# Shaping a nanobody against a MarR family regulator

The target was a DNA-binding transcriptional regulator of the MarR family from Bacteroidota, possibly just one domain of it. The site discussed here lies near its C-terminal end, where a short loop joins two helical stretches. The binder was a 112-residue nanobody. All structures and outcomes below came from computer prediction, and none was tested experimentally.

Target sequence: MESFLDQSAGYLINMTALLLKREMTGALSRNKINVTPEQWAILNRLSENSGLSQKEVAKRTFKDNANITRILDKLEKKGMVKRQMDANDRRVWKIHITKEGKRVRDQIEPLAKEILQKATHGIDPKDVQTFNAAAKKMLQNLGQ

Starting nanobody: EVQLVESGGGLVQAGGSLRLSCVASGISISSNLFAWYRQPPGNERDWVATIGLSIPSYADSVKGRFTVSRDNAKNTLYLQMNSLEPEDTATYYCWDILDNIWGQGTLVTVSS

Here is the predicted structure of the unmutated complex.
């Protein structure tokens, strides 16, 4: 008999996320890469769209402004991002990924792909696509 | 542009073997996630196998009989099919999952 929790999408998603983070943290440690999974996610968003504001980075990573500030400070100290004052509004900082940030992001990408393939091992790829579509809708329903 | 072309299909007797090829152009196979599917006559496409950076995975119906591999130098994916059964009769397709690109398919017929 399956328990209530074993049938809960919310519980299953939360547990899967915790295990994926654990796998990613381990892979980064074994490869002596000095970033966290959260820092890597931000480097990815900045690689996709150069010059995002801090507010835009926060939105694309589902983090509040204080959390994003802390993470960007650490990445800047590591030389992986830089802040540049917006030419049109000096109260707005645009965030740019550096050459070193791109190098580290590219180094991590195959590790992340391998972990996801491990997690989806034995699952029909069309079912993975269906899961992704549902998850995106859930994110949309819960955020703006 | 990106294309996938399957080949190697044909008529084979039960118990026999075939090796299918999927030649990619316009994309490197070295880091992407690819799959083999098959469509039996009058049926939907069924998943056969997936290959990427990690250990390949297989549908239960083909485990131990089919093996996926790749040759990065030839930009080619392979499906080695052993101990073929009449139920394996289908058109076989390769799929670039991330780009959502399908090949045209190659027909495999297994006679009893």
């Amino acid at each position: 008999m399956e328990s209530f929790l074993d049938q809960s999408a919310g519980y299953l998603i939360n547990m899967t996320a915790l295990l994926l983070k654990r796998e990613m943290t381990g892979a980064l440690s074994r490869n002596k890469i000095n970033v966290t999974p959260e820092q890597w996610a931000i480097l990815n968003r900045l690689s996709e769209n150069s010059g995002l504001s801090q507010k835009e980075v926060a939105k694309r990573t589902f983090k509040d402004n204080a959390n994003i500030t802390r993470i960007l400070d650490k990445l800047e100290k590591k030389g992986m991002v830089k802040r540049q004052m917006d030419a049109n509004d000096r109260r707005v900082w645009k965030i740019h990924i550096t050459k070193e940030g791109k190098r580290v992001r590219d180094q991590i990408e195959p590790l992340a792909k391998e972990i996801l393939q491990k997690a989806t091992h034995g699952i029909d790829p069309k079912d993975v696509q269906t899961f992704n579509a549902a998850a995106k809708k859930m994110l949309q329903n819960l955020g703006q | 542009e990106v294309q996938l072309v399957e080949s190697g299909g044909g008529l084979v007797q039960a118990g026999g073997s075939l090796r299918l090829s999927c030649v990619a152009s316009g994309i490197s196979i070295s880091s992407n996630l690819f799959a083999w599917y098959r469509q039996p006559p009058g049926n939907e496409r069924d998943w056969v196998a997936t290959i990427g950076l990690s250990i390949p995975s297989y549908a239960d119906s083909v485990k131990g009989r089919f093996t996926v591999s790749r040759d990065n130098a030839k930009n080619t994916l392979y499906l080695q099919m052993n101990s073929l059964e009449p139920e394996d009769t289908a058109t076989y397709y390769c799929w670039d999952i991330l780009d959502n690109i399908w090949g045209q398919g190659t027909l495999v017929t297994v006679s009893s």

Numbering runs sequentially along each chain rather than following an antibody scheme. Substitutions always belong to the binder, and the residues they contact to the target. Each step was compared with the reference, the best design up to then. The first reference was the starting nanobody, which could not be placed confidently on the target.

## Step 1

Serine 31 was changed to asparagine in CDR1, and threonine 50 to phenylalanine in CDR2. Neither original residue had a known partner.

In terms of predicted binding, the pair made the nanobody inferior to the reference. The complex remained too uncertain to suggest why.

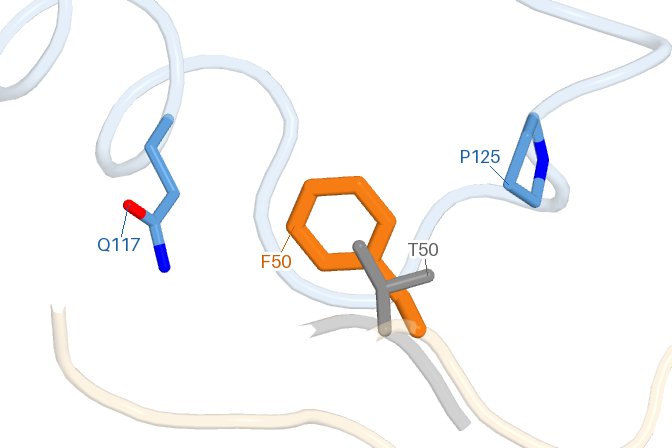
Threonine 50 to phenylalanine with target Gln117 and Pro125, showing the old side chain in gray, the new one in orange and the target's residues in blue. Each close-up shows one of several predicted models, with close polar atoms joined by dashes; the text follows the consensus of the predictions, so the two can differ.

## Step 2

This variant took leucine 33 to isoleucine, isoleucine 51 to threonine, serine 57 to aspartate and isoleucine 97 to threonine. The old residues, spread across all three CDRs, had no reliable contacts.

It seemed that these substitutions left predicted affinity lower. The loops had become more polar overall, but no dependable placement emerged to explain the loss.

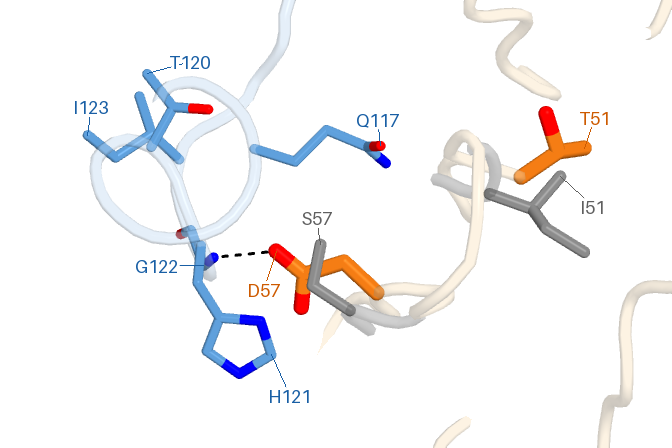
Serine 57 to aspartate and isoleucine 51 to threonine, with target Gln117 and Thr120 through Ile123.

## Step 3

Two small residues with no established partners were enlarged: alanine 35 to tryptophan in CDR1 and serine 54 to glutamine in CDR2.

The mutant's modelled binding was diminished. Its position stayed unresolved, leaving the cause open.

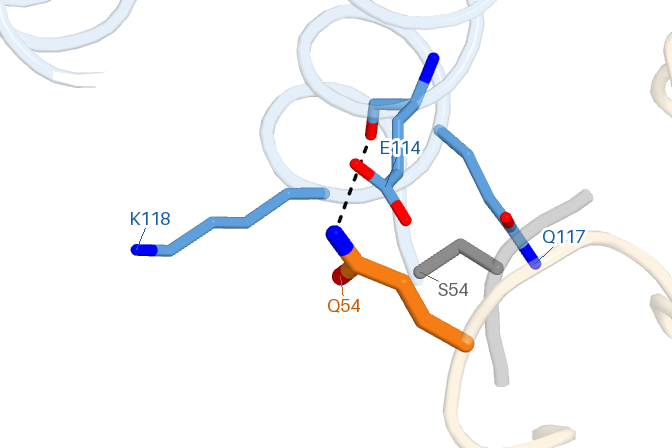
Serine 54 to glutamine, with target Glu114, Gln117 and Lys118.

## Step 4

CDR2 received two aromatic rings, through threonine 50 to phenylalanine and serine 57 to tyrosine. What the old hydroxyl side chains touched was unknown.

The predicted consequence for complex formation was a loss. Again there were no trustworthy contacts to interpret, and the starting design remained the reference.

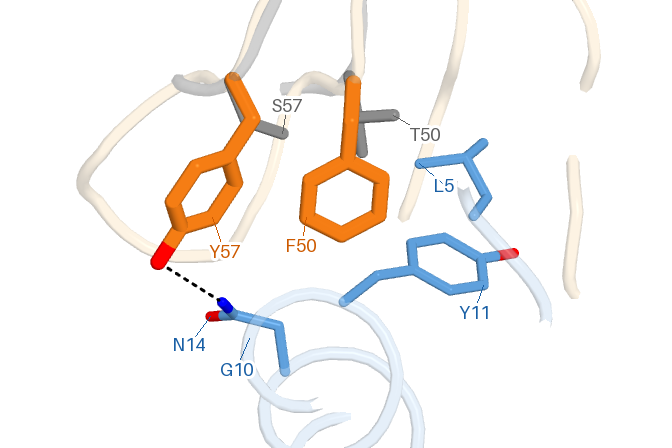
Serine 57 to tyrosine and threonine 50 to phenylalanine, with target Leu5, Gly10, Tyr11 and Asn14, and the old binder overlaid on the new pose.

## Step 5

Serine 31 went to lysine in CDR1 and isoleucine 97 to tryptophan in CDR3. Neither had any assignable contact beforehand.

Checked in silico, this looked like an upgrade, and it became the reference. The nanobody now had a credible position. Lys31 formed a backbone hydrogen bond to the target's Lys113, while Trp97 rested against Thr120, Pro125 and Val128. A broad indole ring plausibly covered that largely nonpolar patch better than isoleucine could, although the two substitutions were not tested separately.

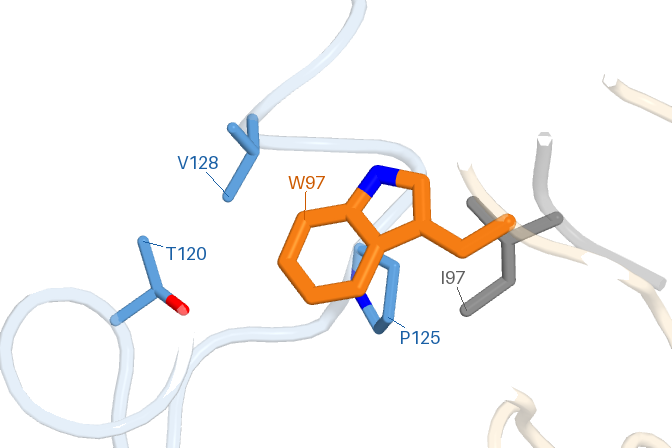
Isoleucine 97 to tryptophan, with target Thr120, Pro125 and Val128.

## Step 6

The substitutions were lysine 31 to serine, leucine 33 to histidine, glycine 52 to tryptophan and leucine 53 to alanine. Lys31 had bonded to the target's Lys113, Leu33 had leaned on Leu116 and Gln117, and Gly52 had grazed Gln117. Leu53 had covered Pro110, Lys113 and Glu114, with a backbone hydrogen bond to Gln117.

With these in place, the nanobody was predicted to bind more loosely. Ser31 and Ala53 held no lasting contacts, and His33 merely brushed Pro125. Trp52 reached Leu116 and Gln117, but the binder's Ser54 lost Gln117, and its Trp97 traded Thr120 for Gln129. The new contacts probably could not repay the lost coverage of the first helix.

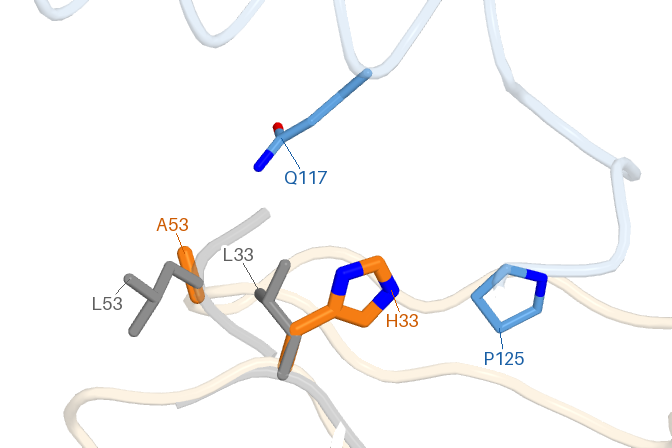
Leucine 53 to alanine and leucine 33 to histidine, with target Gln117 and Pro125, and the old binder overlaid on the new pose.

## Step 7

Leucine 33 was shortened to valine, and asparagine 100 in CDR3 went to aspartate. Leu33 had lain against the target's Leu116 and Gln117, while Asn100 had only skimmed Gln129.

For binding, the computed result was far inferior to the reference, and the placement became unreliable. Valine may have been too short to reach the helix, though the added negative charge could also have mattered.

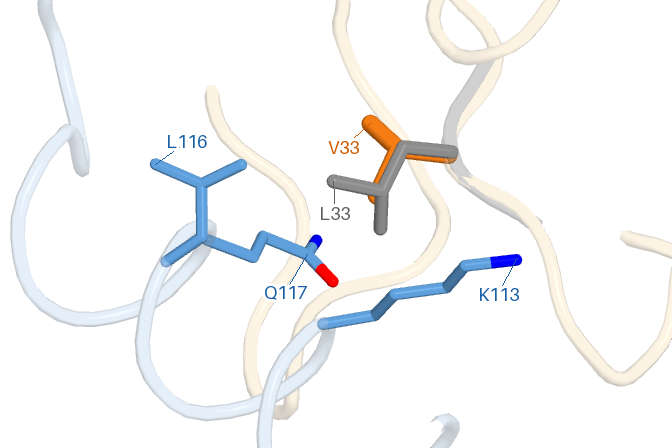
Leucine 33 to valine, with target Lys113, Leu116 and Gln117, overlaid on the reference pose.

## Step 8

Serine 54 went to threonine and tryptophan 97 to isoleucine. Ser54 had touched the target's Gln117 and made a backbone hydrogen bond to it. Trp97 had covered Thr120, Pro125 and Val128.

The pair appeared to leave predicted affinity much lower, with no well-defined complex. Removing the large ring was the likelier cause, since threonine differs from serine by only a methyl group. Lys31 was still present and evidently could not hold the modelled arrangement without help.

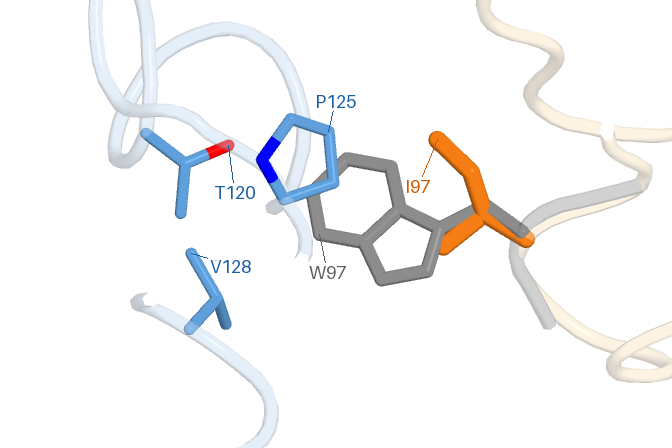
Tryptophan 97 to isoleucine, with target Thr120, Pro125 and Val128, overlaid on the reference pose.

## Step 9

A single substitution took isoleucine 51 to phenylalanine in CDR2. The isoleucine had made only glancing contact with the target's Gln117.

Modelled binding was enhanced, and Phe51 was carried forward. Its contact with Gln117 was just as marginal, so the interface did not explain the gain. The ring may have helped support the CDR2 loop.

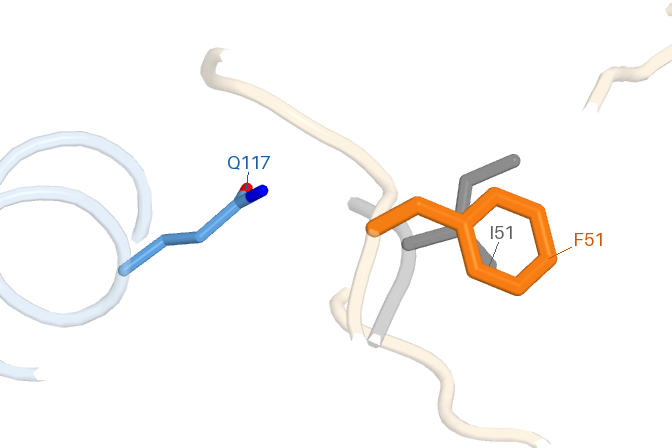
Isoleucine 51 to phenylalanine, with target Gln117.

## Step 10

This step combined asparagine 32 to isoleucine, leucine 33 to isoleucine, serine 57 to phenylalanine and leucine 98 to phenylalanine. Asn32 had hydrogen-bonded to the target's Lys113. Both leucines had pressed against Lys113 and Leu116, with Leu33 also reaching Gln117. Ser57 had sat against His121 and bonded to the backbone of Gly122.

The prediction for complex formation was a large loss, and the nanobody no longer settled anywhere convincingly. Two hydrogen-bonding side chains had gone, and phenylalanine may have crowded the target's loop at position 57, but no single cause was isolated.

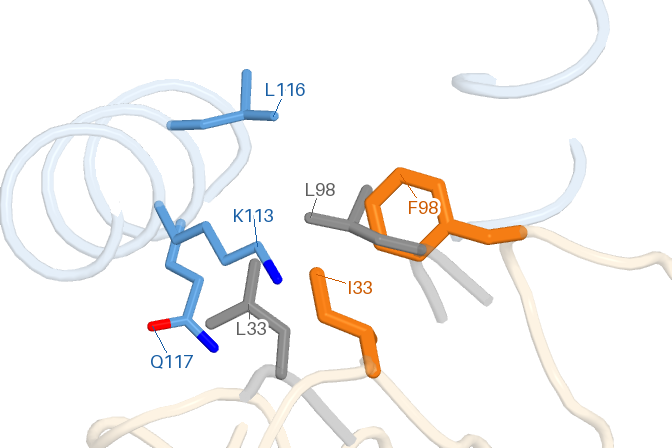
Leucine 33 to isoleucine and leucine 98 to phenylalanine, with target Lys113, Leu116 and Gln117.

## Step 11

Leucine 33 went to phenylalanine, serine 54 to threonine, proline 56 to alanine and leucine 98 to phenylalanine. The leucines had shared the target's Lys113 and Leu116. Leu33 and Ser54 had both met Gln117, and Pro56 had lightly touched Gln117 and His121.

In silico this looked like an upgrade, and all four substitutions entered the reference. The phenylalanines kept the leucines' partners, perhaps covering Leu116 and the hydrocarbon stem of Lys113 more fully. Thr54 retained the backbone hydrogen bond to Gln117 and added a side-chain one, while Ala56 just grazed His121. The binder's Ile55 also came against Gln117.

There were costs, as the binder's Asn32 lost its bond to Lys113, Tyr37 its packing against Asp124, and Leu53 its contact with Glu114. The credit belonged to the whole set, but Thr54 and Phe98 were evidently tolerable here, pointing suspicion at their companions in steps 8 and 10.

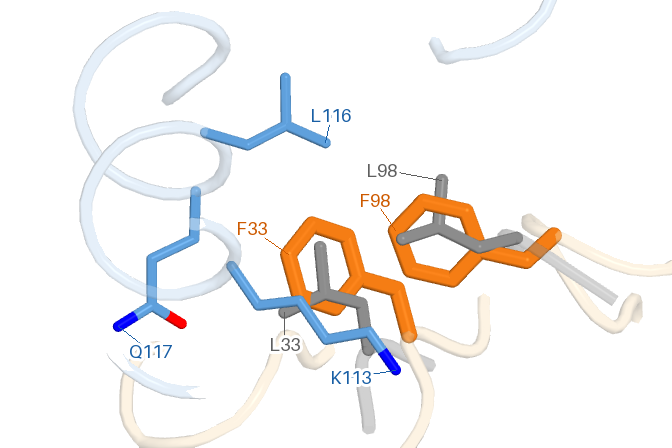
Leucine 33 to phenylalanine and leucine 98 to phenylalanine, with target Lys113, Leu116 and Gln117.

## Step 12

The substitutions were lysine 31 to leucine, threonine 50 to glutamate, serine 57 to glutamate and asparagine 100 to glutamine. Lys31 had bonded to the target's Lys113, and Ser57 had engaged His121 and Gly122. Thr50 and Asn100 had only brushed Pro125 and Gln129, respectively.

This variant was expected to bind far more loosely, and its position was uncertain. Two new acids near the loop carrying the target's Asp124 may have brought repulsion or been difficult to bury.

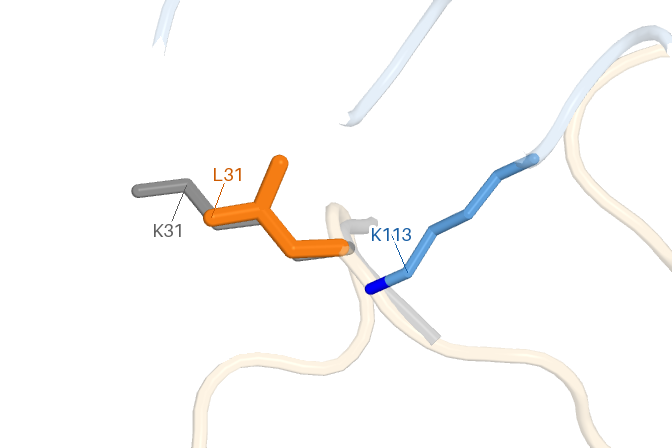
Lysine 31 to leucine, with target Lys113, overlaid on the reference pose.

## Step 13

Phenylalanine 33 went to methionine and phenylalanine 98 to tryptophan. Both rings had covered the target's Lys113 and Leu116, and Phe33 had also met Gln117.

In predicted binding, the result was far inferior to the reference. Trp98 kept both partners, but Met33 retained only Gln117. The binder's Thr54 gained Glu114, while its Trp97 lost Thr120. Flexible methionine may have filled the space poorly, or the larger ring at 98 may have displaced its neighbors.

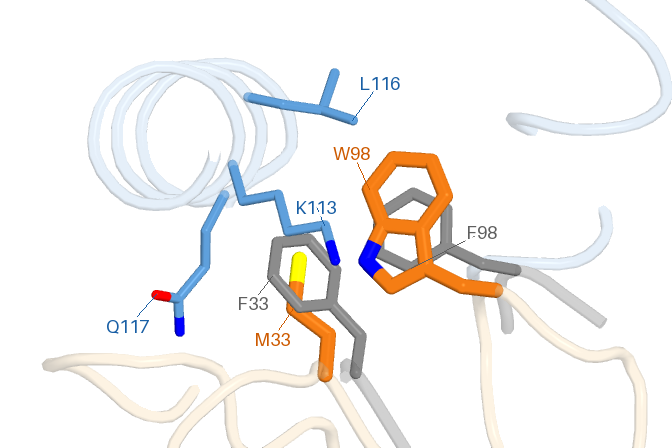
Phenylalanine 33 to methionine and phenylalanine 98 to tryptophan, with target Lys113, Leu116 and Gln117.

## Step 14

This variant took phenylalanine 33 to leucine, threonine 54 to valine, serine 57 to aspartate and phenylalanine 98 to leucine. The rings had shared the target's Lys113 and Leu116, Phe33 and Thr54 had engaged Gln117, and Ser57 had held His121 and Gly122.

It seemed that computed affinity ended up much lower. The nanobody shifted, moving Leu33 to Pro125 and leaving Leu98 without a stable partner. Val54 touched Glu114 and Gln117 but kept only the backbone hydrogen bond. Asp57 preserved serine's contacts and added a bond to His121.

Elsewhere, the binder gained contacts with Asp124, Lys126 and Gln129, but lost backbone bonds from Lys31 and Leu53, along with Trp47's contact with the target's Ile123. Both leucines had served in earlier references, so the combination probably loosened the hold on the first helix.

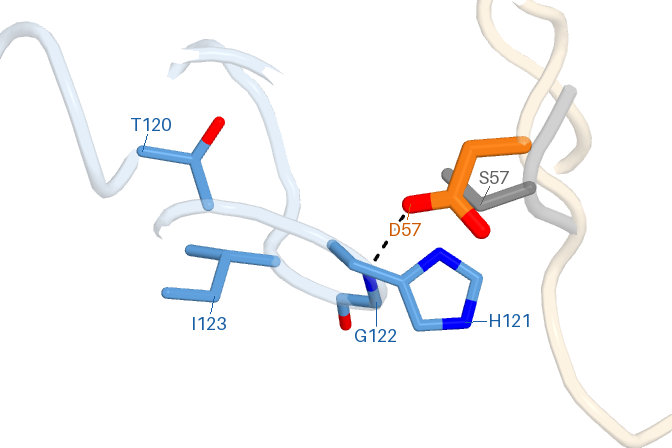
Serine 57 to aspartate, with target Thr120, His121, Gly122 and Ile123.

## Step 15

CDR2 received opposite charges, through threonine 50 to arginine and threonine 54 to aspartate. Thr50 had skimmed the target's Pro125, and Thr54 had hydrogen-bonded to Gln117.

The mutant's predicted binding was sharply diminished, with no reliable placement. Arginine may have been too bulky beside the loop, and aspartate may have been repelled by the target's Glu114.

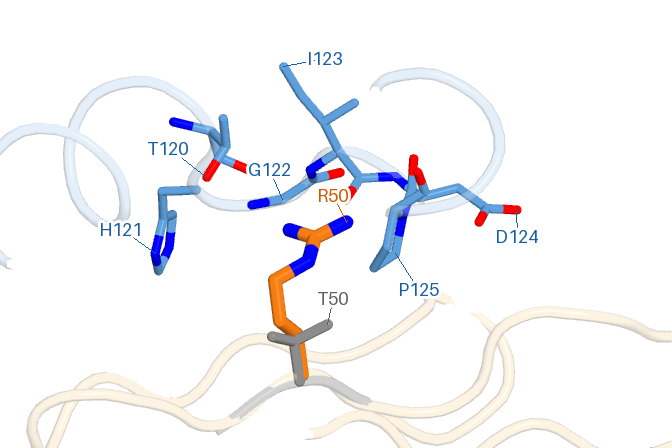
Threonine 50 to arginine, with target Thr120 through Pro125, overlaid on the reference pose.

## Step 16

Lysine 31 went to serine, alanine 56 to proline, tryptophan 97 to threonine and phenylalanine 98 to tyrosine. Lys31 had bonded to the target's Lys113, and Ala56 had brushed His121. Trp97 had covered Thr120, Pro125 and Val128, and Phe98 had covered Lys113 and Leu116.

The computed effect on complex formation was a large loss. As in step 8, a variant lacking Trp97 could not be positioned with confidence. Threonine was probably too small and polar for that patch, though the other substitutions may have contributed.

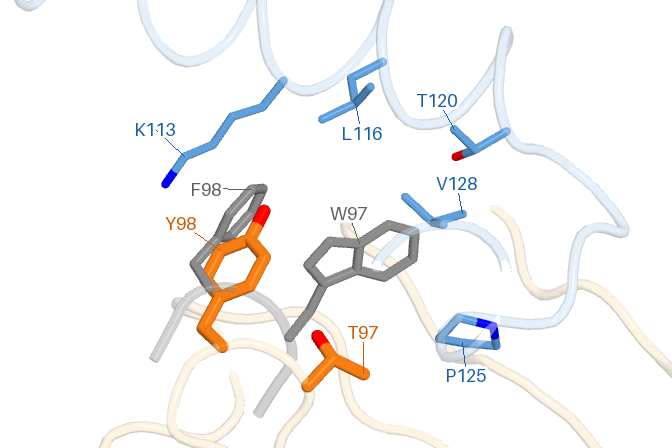
Tryptophan 97 to threonine and phenylalanine 98 to tyrosine, with target Lys113, Leu116, Thr120, Pro125 and Val128.

## Step 17

Two CDR2 side chains were trimmed, leucine 53 to threonine and isoleucine 55 to valine. Leu53 had rested on the target's Pro110 and Lys113, with a backbone hydrogen bond to Gln117. Ile55 had lain against Gln117.

Checked computationally, the pair looked like a downgrade. Thr53 kept Lys113 and the backbone bond but no longer reached Pro110. Val55 stayed against Gln117 and added a backbone bond to it. As with alanine in step 6, shortening position 53 probably sacrificed useful nonpolar contact.

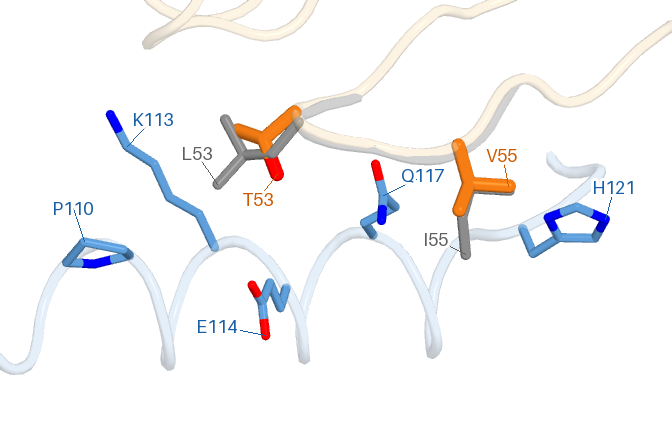
Leucine 53 to threonine and isoleucine 55 to valine, with target Pro110, Lys113, Glu114, Gln117 and His121.

## What this target wants from a binder

The best design was the reference from step 11, which differed from the start by Lys31, Phe33, Phe51, Thr54, Ala56, Trp97 and Phe98. It was predicted to bind far better than the starting nanobody, with moderate confidence in its interface.

Final nanobody: EVQLVESGGGLVQAGGSLRLSCVASGISISKNFFAWYRQPPGNERDWVATFGLTIASYADSVKGRFTVSRDNAKNTLYLQMNSLEPEDTATYYCWDWFDNIWGQGTLVTVSS

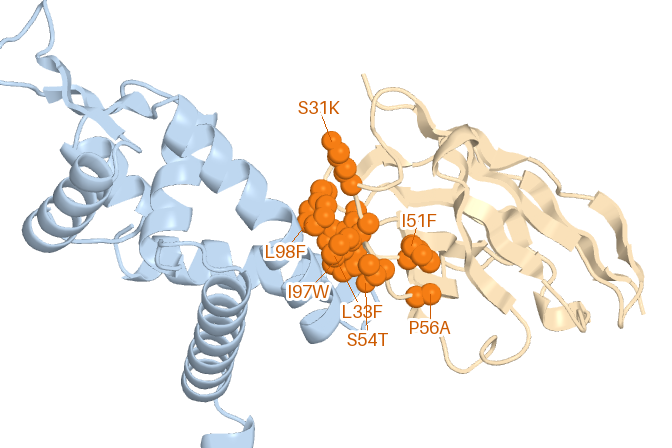
The whole final complex, with the target in pale blue, the binder in pale orange and the side chains that differ from the start as orange spheres.

The predictions favored broad nonpolar side chains over two target patches. One took the binder's Trp97, against Thr120, Pro125 and Val128. The other took Phe33 and Phe98, against Lys113 and Leu116, with Leu53 extending the coverage to Pro110. Phe51 was the only gain isolated to one substitution, despite having little direct contact.

Polar contacts completed the modelled interface. The target's Gln117 drew hydrogen bonds from the binder's Leu53 and Thr54, with Ile55 alongside. A small hydroxyl side chain at 57 suited the target's His121 and Gly122, and the binder's Lys31 made a backbone bond to Lys113. Unchanged residues contributed too: framework Tyr37 bonded to Asp124 and the Lys126 backbone, framework Trp47 covered Gly122 through Pro125, and CDR3's Trp95 met Pro125 and Gln129.

The predictions disfavored shrinking positions 53 or 97, replacing the phenylalanine pair, and adding charges or rings at 50 and 57. Those warnings came from combined substitutions, so they are less certain for any one position. Extra hydrogen bonds did not rescue the variants that gave up nonpolar contact along the first helix.